Client: What surface of the target does the binder cover?

Consultant: A largely helical face of a Cullin N-terminal domain-containing protein, where hydrophobic side chains lie among charged ones. The binder lays two helices across it.

Client: Here is the target: MERVMHCLDKSTEEPIVKVVERELISKHMKTIVEMENSGLVHMLKNGKTEDLACMYKLFSRVPNGLKTMCECMSSYLREQGKALVSEEGEGKNPVDYIQGLLDLKSRFDRFLQESFNNDRLFKQTIAGDFEYFLNLNSRSPEYLSLFIDDKLKKESKD
And the starting binder: PSPEEKEKERLAFKEFVLPLVIFLYQVRFELELNRKAEEVIQEAEAAPDGSITEEDVEERIGLHEEEFERNMREAYPKAELLADKIATYHMLN

Co-folded model of the target and the binder:
């Protein structure tokens, strides 16, 4: 109950925004979000946790603002995860894959706690993105084990 | 380098890699726990009033937390073996 009520309470902070302010924000919401998307990516890339927290608060006062912010964050996260797997997965030491994934996970766990107020939408989105990454064969402990076994067998034959 | 020096280097590399491999298992099990906990919460939200209590939710999530801890304990020897393999492969390349 407490966990469920806590999540629901976070989503109902709407009364803070006055009707007039809401209408003005709504008229410009698309433009504001588009202008801030490149800024959001910059903040994510450079670990600007305080700036991200400010952005979170601003977008929490705009209809669908947090949804849009979360989608932009997820797009960046997925691009970063793809970079760990695609070109570099074929030619890199398994340690490089694991270190990259650890760094990415640590950064986004910090963002969630320090910038996004442990928001349920952001938490679930980040978790889904990492679940997607872990289902890629090159990142599972089992795949790495088989990959190494194959390499060790090949080296011993030569 | 001598065989003894090579083995020391391999063990040092294994010590460096081991926590990274443990991290792979931990992230998997954390994601599984989060998914299962969310399913419990969603079931409680959809249920008729009072049919699933706050205590019931806490108990069900607690069972999944126990499963996470068990999975981590079982993963440590697997992580040790994988780190050992990675260290061996590293020394050959």
């Amino acid at each position: 109950m407490e966990r469920v009520m806590h999540c629901l309470d976070k989503s109902t902070e709407e009364p803070i925004v006055k009707v007039v302010e809401r209408e003005l924000i709504s008229k410009h919401m698309k433009t504001i979000v588009e202008m801030e998307n490149s800024g959001l990516v910059h903040m994510l890339k450079n670990g600007k946790t305080e700036d991200l927290a400010c952005m979170y608060k601003l977008f929490s006062r705009v209809p669908n603002g947090l949804k849009t912010m979360c989608e932009c964050m997820s797009s960046y996260l997925r691009e970063q995860g793809k970079a760990l797997v695609s070109e570099e997965g074929e030619g890199k030491n398994p340690v490089d894959y694991i270190q990259g994934l650890l760094d990415l996970k640590s950064r986004f766990d910090r963002f969630l706690q320090e910038s996004f107020n442990n928001d349920r939408l952001f938490k679930q989105t980040i978790a889904g993105d990492f679940e997607y990454f872990l289902n890629l064969n090159s990142r599972s402990p089992e795949y790495l084990s088989l990959f190494i076994d194959d390499k060790l067998k090949k080296e011993s034959k030569d | 380098p001598s065989p003894e020096e090579k083995e020391k280097e391999r063990l040092a590399f294994k010590e460096f890699v081991l926590p990274l491999v443990i991290f792979l298992y931990q992230v998997r099990f954390e994601l599984e726990l989060n998914r299962k906990a969310e399913e419990v919460i969603q079931e409680a939200e959809a249920a008729p009033d009072g049919s699933i209590t706050e205590e019931d939710v806490e108990e069900r999530i607690g069972l999944h937390e126990e499963e996470f801890e068990r999975n981590m304990r079982e993963a440590y020897p697997k992580a040790e073996l994988l780190a050992d393999k990675i260290a061996t492969y590293h020394m050959l390349n």

Consultant: All structures and outcomes here are predictions from models, untested by experiment. Changed residues are the binder's, and the partners they touch are the target's.

Client: What about lysine in place of Asn93, at the binder's tip, which grazes Glu155?

Consultant: It ranks about the same. Lysine finds no lasting partner despite the nearby acid, and the starting design remains the current lead.

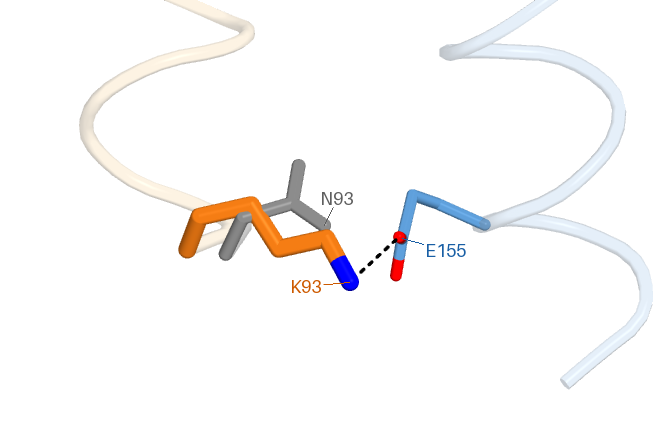
Lysine in place of Asn93 near Glu155, with the old side chain gray, the new one orange and target residues blue. Only one of the repeated predictions is pictured each time, with dashes for its possible hydrogen bonds; the description keeps to bonds found in a majority of the models.

Client: Glutamine in place of Glu54 and methionine in place of Ile61? Both sit in helix 2, without steady target contact.

Consultant: The ranking holds level, so neither is kept. The replacements also stay clear of the target, which probably explains it.

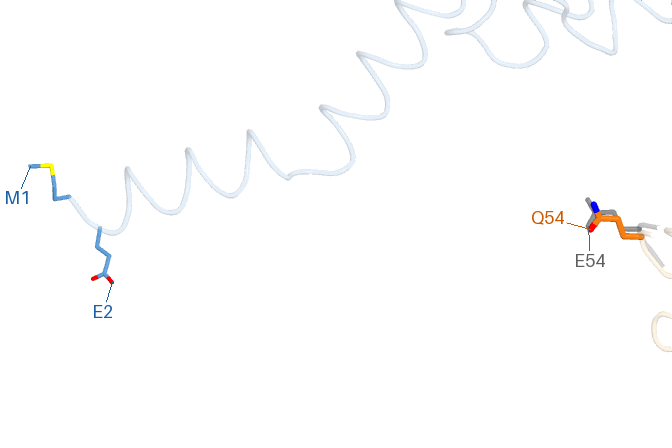
Glutamine in place of Glu54, with the target's Met1 and Glu2.

Client: Proline in place of Tyr89, which rests against Ile148, Lys151 and Leu152 from helix 2?

Consultant: That variant is expected to be a weaker binder and is dropped. It has no reliable modelled position on the target. Proline removes a broad ring and lacks the backbone hydrogen a helix needs, so both packing and shape may suffer.

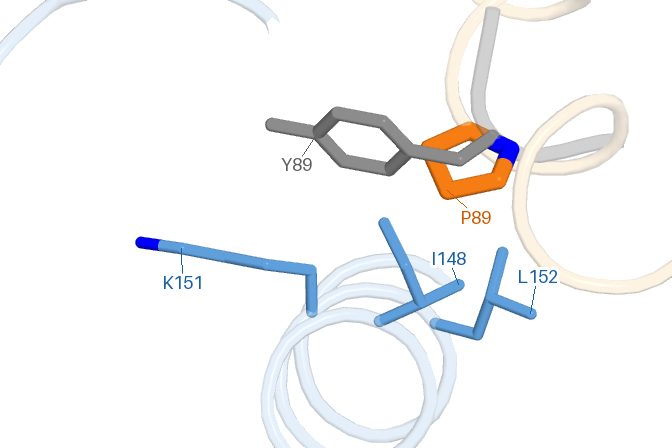
Proline in place of Tyr89, laid onto the earlier pose, with Ile148, Lys151 and Leu152.

Client: Glutamine in place of Glu38? That helix 1 glutamate forms a salt bridge with Arg120 and a hydrogen bond to Gln124.

Consultant: It ranks worse, so glutamate stays. Glutamine has a similar shape without the charge, but the variant's placement is too uncertain to show whether the lost bridge is responsible.

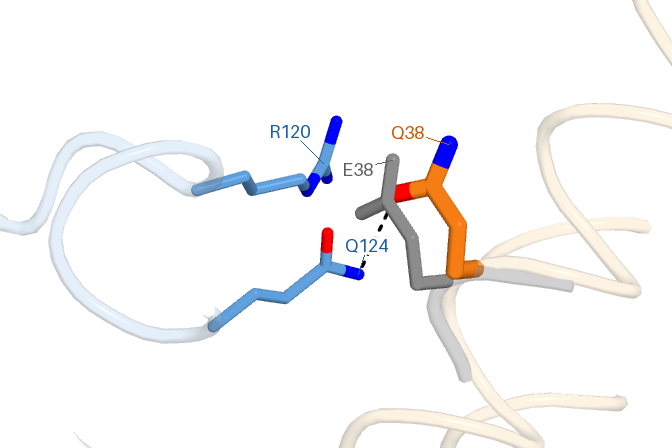
Glutamine in place of Glu38, with Arg120 and Gln124.

Client: Tyrosine in place of Arg35, which brushes Glu131, and threonine in place of Glu45, which pairs with Arg120?

Consultant: Predicted binding is little changed, and neither is adopted. Tyrosine skims Gln124 and threonine loses the bridge, while the binder's Ile41 settles against Arg120. That bridge seems dispensable, or shifts along helix 1 compensate.

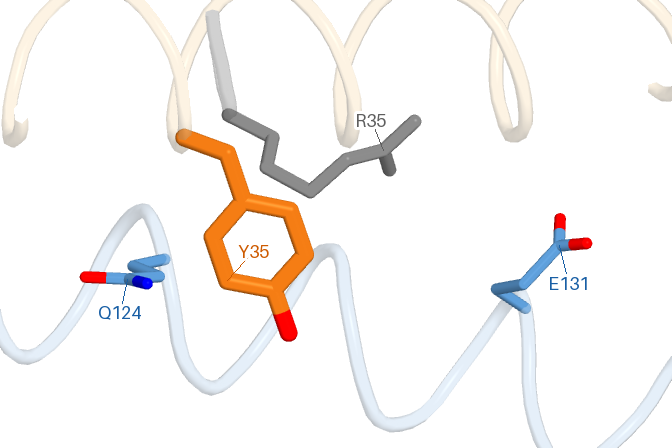
Tyrosine in place of Arg35, with Gln124 and Glu131.

Client: Methionine in place of Phe13 and alanine in place of Leu24? In helix 1, Phe13 covers Val95, and Leu24 meets Ile98 and Pro141.

Consultant: The pair is predicted to bind more weakly and is discarded. No dependable arrangement emerges. Losing hydrophobic bulk is a plausible cause, though either change could be responsible.

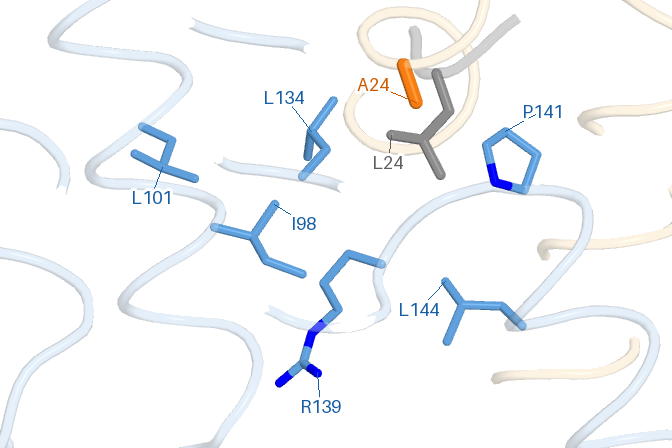
Alanine in place of Leu24, with Ile98, Leu101, Leu134 and Pro141 among the surrounding target residues.

Client: Glutamate in place of Phe16, a helix 1 ring lightly touching Val95 and Gln99?

Consultant: The variant ties with the current lead, which stands. Glutamate makes no steady contact, suggesting that the ring contributes little.

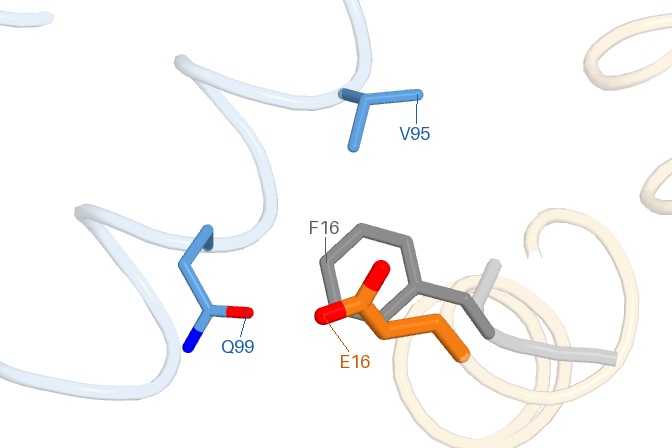
Glutamate in place of Phe16, with Val95 and Gln99.

Client: Glutamine in place of Arg28, which lies against Pro141 and forms a salt bridge with Glu142?

Consultant: This is predicted to bind more tightly and becomes the current lead. Glutamine hydrogen-bonds to Glu142, and the binder's Lys85 gains contact with Leu152, although helix 1 loses some hydrophobic contacts. Perhaps a shorter, neutral side chain fits here more easily while still satisfying the acid.

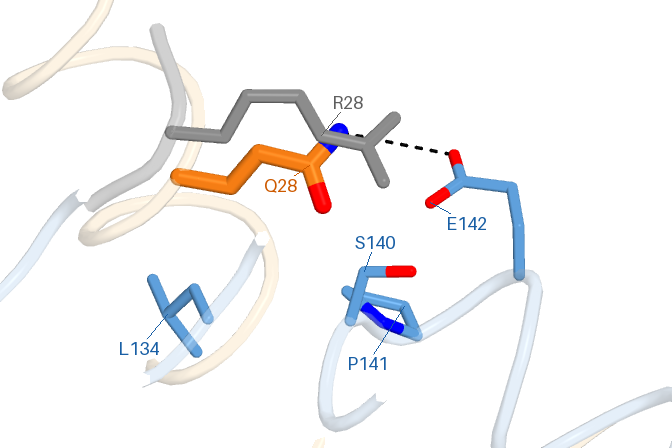
Glutamine in place of Arg28, with Leu134, Ser140, Pro141 and Glu142.

Client: Tyrosine in place of Phe16, which now leans on Val95?

Consultant: It ranks no differently and is set aside. Tyrosine, with its added hydroxyl, hydrogen-bonds to Gln99, but an exposed bond may gain little over bonding to water.

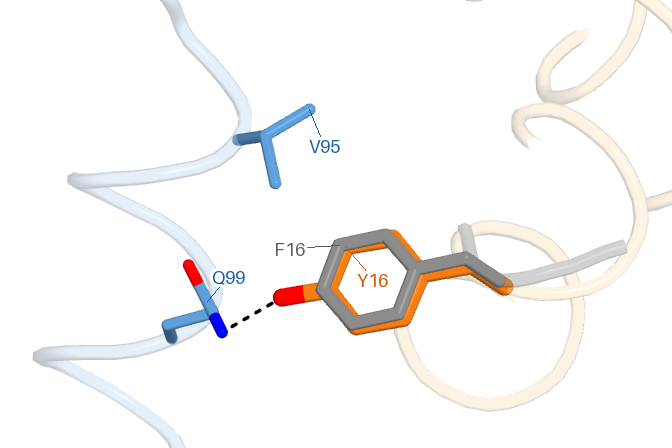
Tyrosine in place of Phe16, with Val95 and Gln99.

Client: Asparagine in place of Leu31 and tyrosine in place of Arg35? Leu31 nestles against Ala127, Phe130 and Glu131, and Arg35 now pairs with Glu131.

Consultant: Expected binding is about equal, so the current lead stays. Asparagine hydrogen-bonds to Glu131, while tyrosine has no stable partner. The binder's Val27 picks up Phe130 and Leu134, possibly making up for the missing leucine.

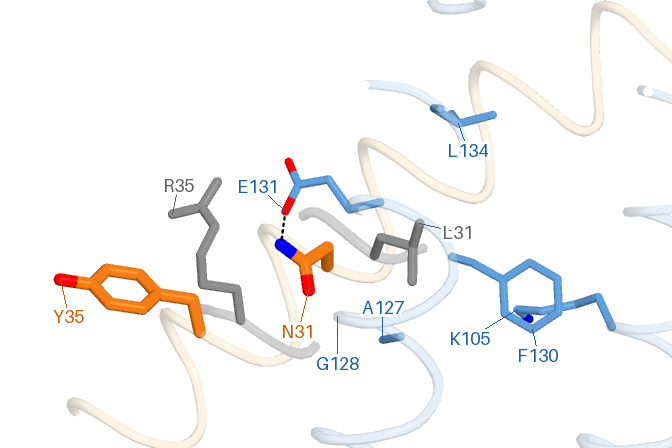
Asparagine in place of Leu31 and tyrosine in place of Arg35, with target residues including Ala127, Phe130, Glu131 and Leu134.

Client: Isoleucine in place of Leu82, which fits against Pro141, Leu144 and Ser145 from helix 2?

Consultant: The variant ranks worse and is not retained. Its position on the target is unresolved. Isoleucine is the same size but branches nearer the backbone, which may spoil the fit or strain the helix.

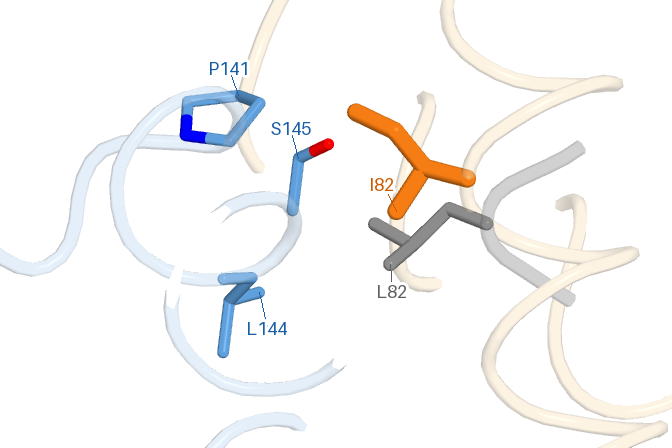
Isoleucine in place of Leu82, with Pro141, Leu144 and Ser145.

Client: Leucine in place of Glu38 and asparagine in place of Leu92? Glu38 engages Arg120 and Gln124, and Leu92 touches Glu155.

Consultant: Together they rank level with the current lead, and neither is kept. Leucine only grazes Gln124, while the binder's Asn92 and Asn93 hydrogen-bond to Glu155. Those bonds may offset a loss, but charge at position 38 is apparently not essential, leaving the glutamine result unexplained.

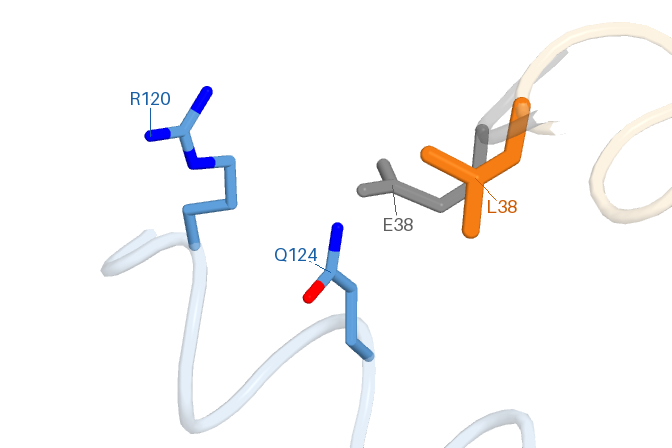
Leucine in place of Glu38, with Arg120 and Gln124.

Client: Isoleucine in place of Glu32, a helix 1 residue with no steady target partner?

Consultant: It ranks far better and takes over as the current lead. Isoleucine merely brushes Glu131, while the binder's Arg35 lies closer against Glu131 and its Tyr89 reaches Pro94. These contacts hardly explain so large a gain. Removing a negative charge near Glu131 may relieve repulsion.

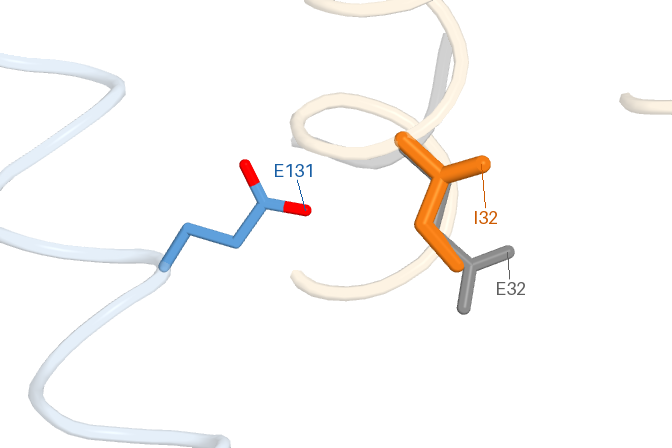
Isoleucine in place of Glu32, with Glu131.

Client: Tyrosine in place of Phe16 and arginine in place of Phe23? The rings sit against Val95 and Leu102, respectively.

Consultant: This variant is expected to be a stronger binder, and both changes enter the current lead. Each replacement keeps the same partner, arginine presumably through its long hydrocarbon stem. The contacts reveal no cause for the gain.

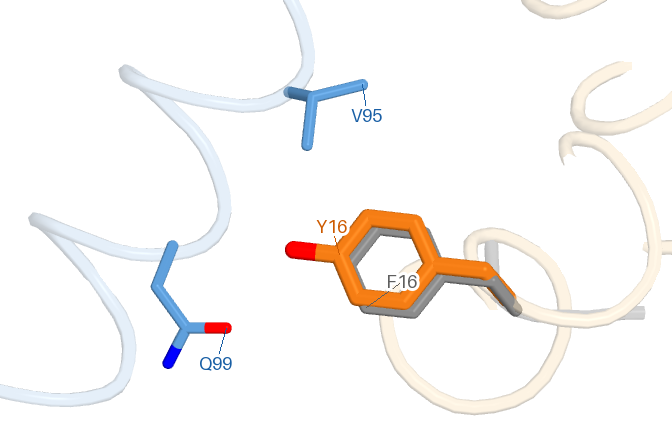
Tyrosine in place of Phe16, with Val95 and Gln99.

Client: Phenylalanine in place of Tyr16, which rests on Val95?

Consultant: The ranking is essentially unchanged, and tyrosine stays. Phenylalanine lightly touches Val95 and Gln99. Since this reversal leaves Arg23 in place at no evident cost, arginine probably accounts for the pair's gain.

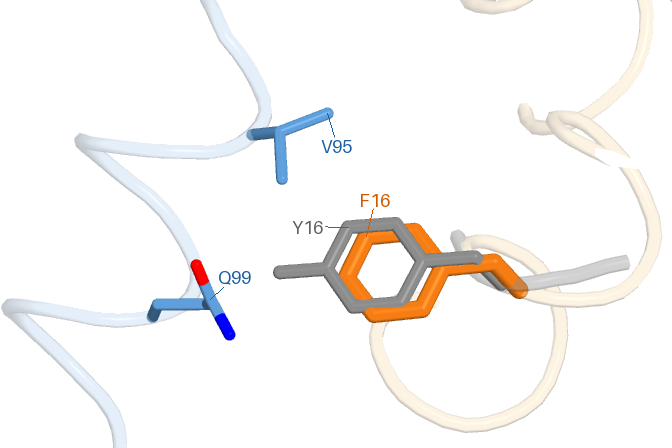
Phenylalanine in place of Tyr16, with Val95 and Gln99.

Client: Phenylalanine in place of Leu24, which contacts Ile98 and Pro141?

Consultant: Predicted binding is much the same, so leucine remains. The ring keeps both partners and reaches Leu101 and Ser140, while the binder's Tyr16 loses Val95. There seems to be room for more bulk, without any net benefit.

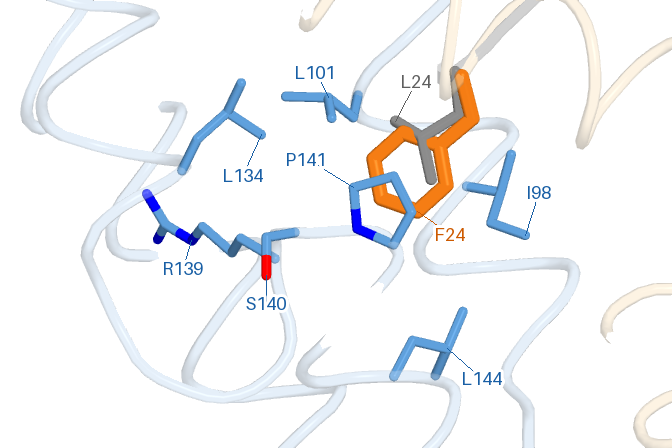
Phenylalanine in place of Leu24, with target residues including Ile98, Leu101, Ser140 and Pro141.

Client: Which design is best overall?

Consultant: The one carrying Tyr16, Arg23, Gln28 and Ile32. It ranks far better than the start, and its interface is predicted with confidence.

Its sequence is: PSPEEKEKERLAFKEYVLPLVIRLYQVQFELILNRKAEEVIQEAEAAPDGSITEEDVEERIGLHEEEFERNMREAYPKAELLADKIATYHMLN

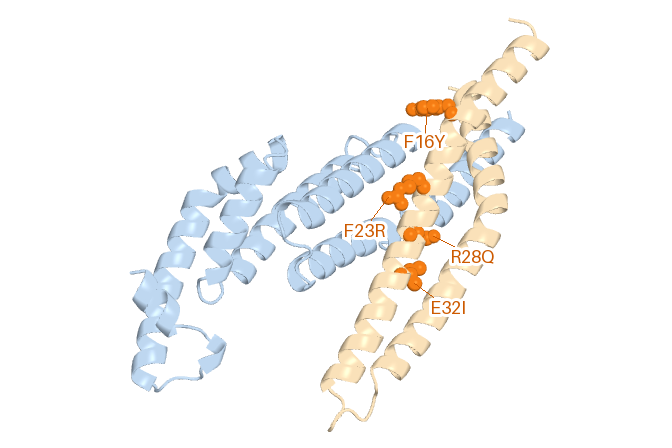
The final complex, with the target pale blue, the binder pale orange and side chains that differ from the start as orange spheres.

Client: So what does this target want from a binder?

Consultant: The predictions favor hydrophobic side chains over its nonpolar core: binder Leu82 at target Pro141, Ile86 at Ile148, and Tyr89 at Pro94 and Leu152. From helix 1, Phe13 covers Val95, Leu20 meets Leu102, and leucine or phenylalanine at position 24 spans Ile98 and Pro141.

Around that core, they favor binder Gln28 bonding to target Glu142, Arg23 along Leu102 and, above all, isoleucine instead of glutamate at position 32 near Glu131. Binder Glu38 and Lys85 keep salt bridges with Arg120 and Asp149, though an added polar bond is no guarantee of improvement. Position 16 is tolerant, and 31, 35 and 45 accept the paired changes tried.

The predictions argue against proline at 89, isoleucine at 82, glutamine at 38, and methionine at 13 combined with alanine at 24.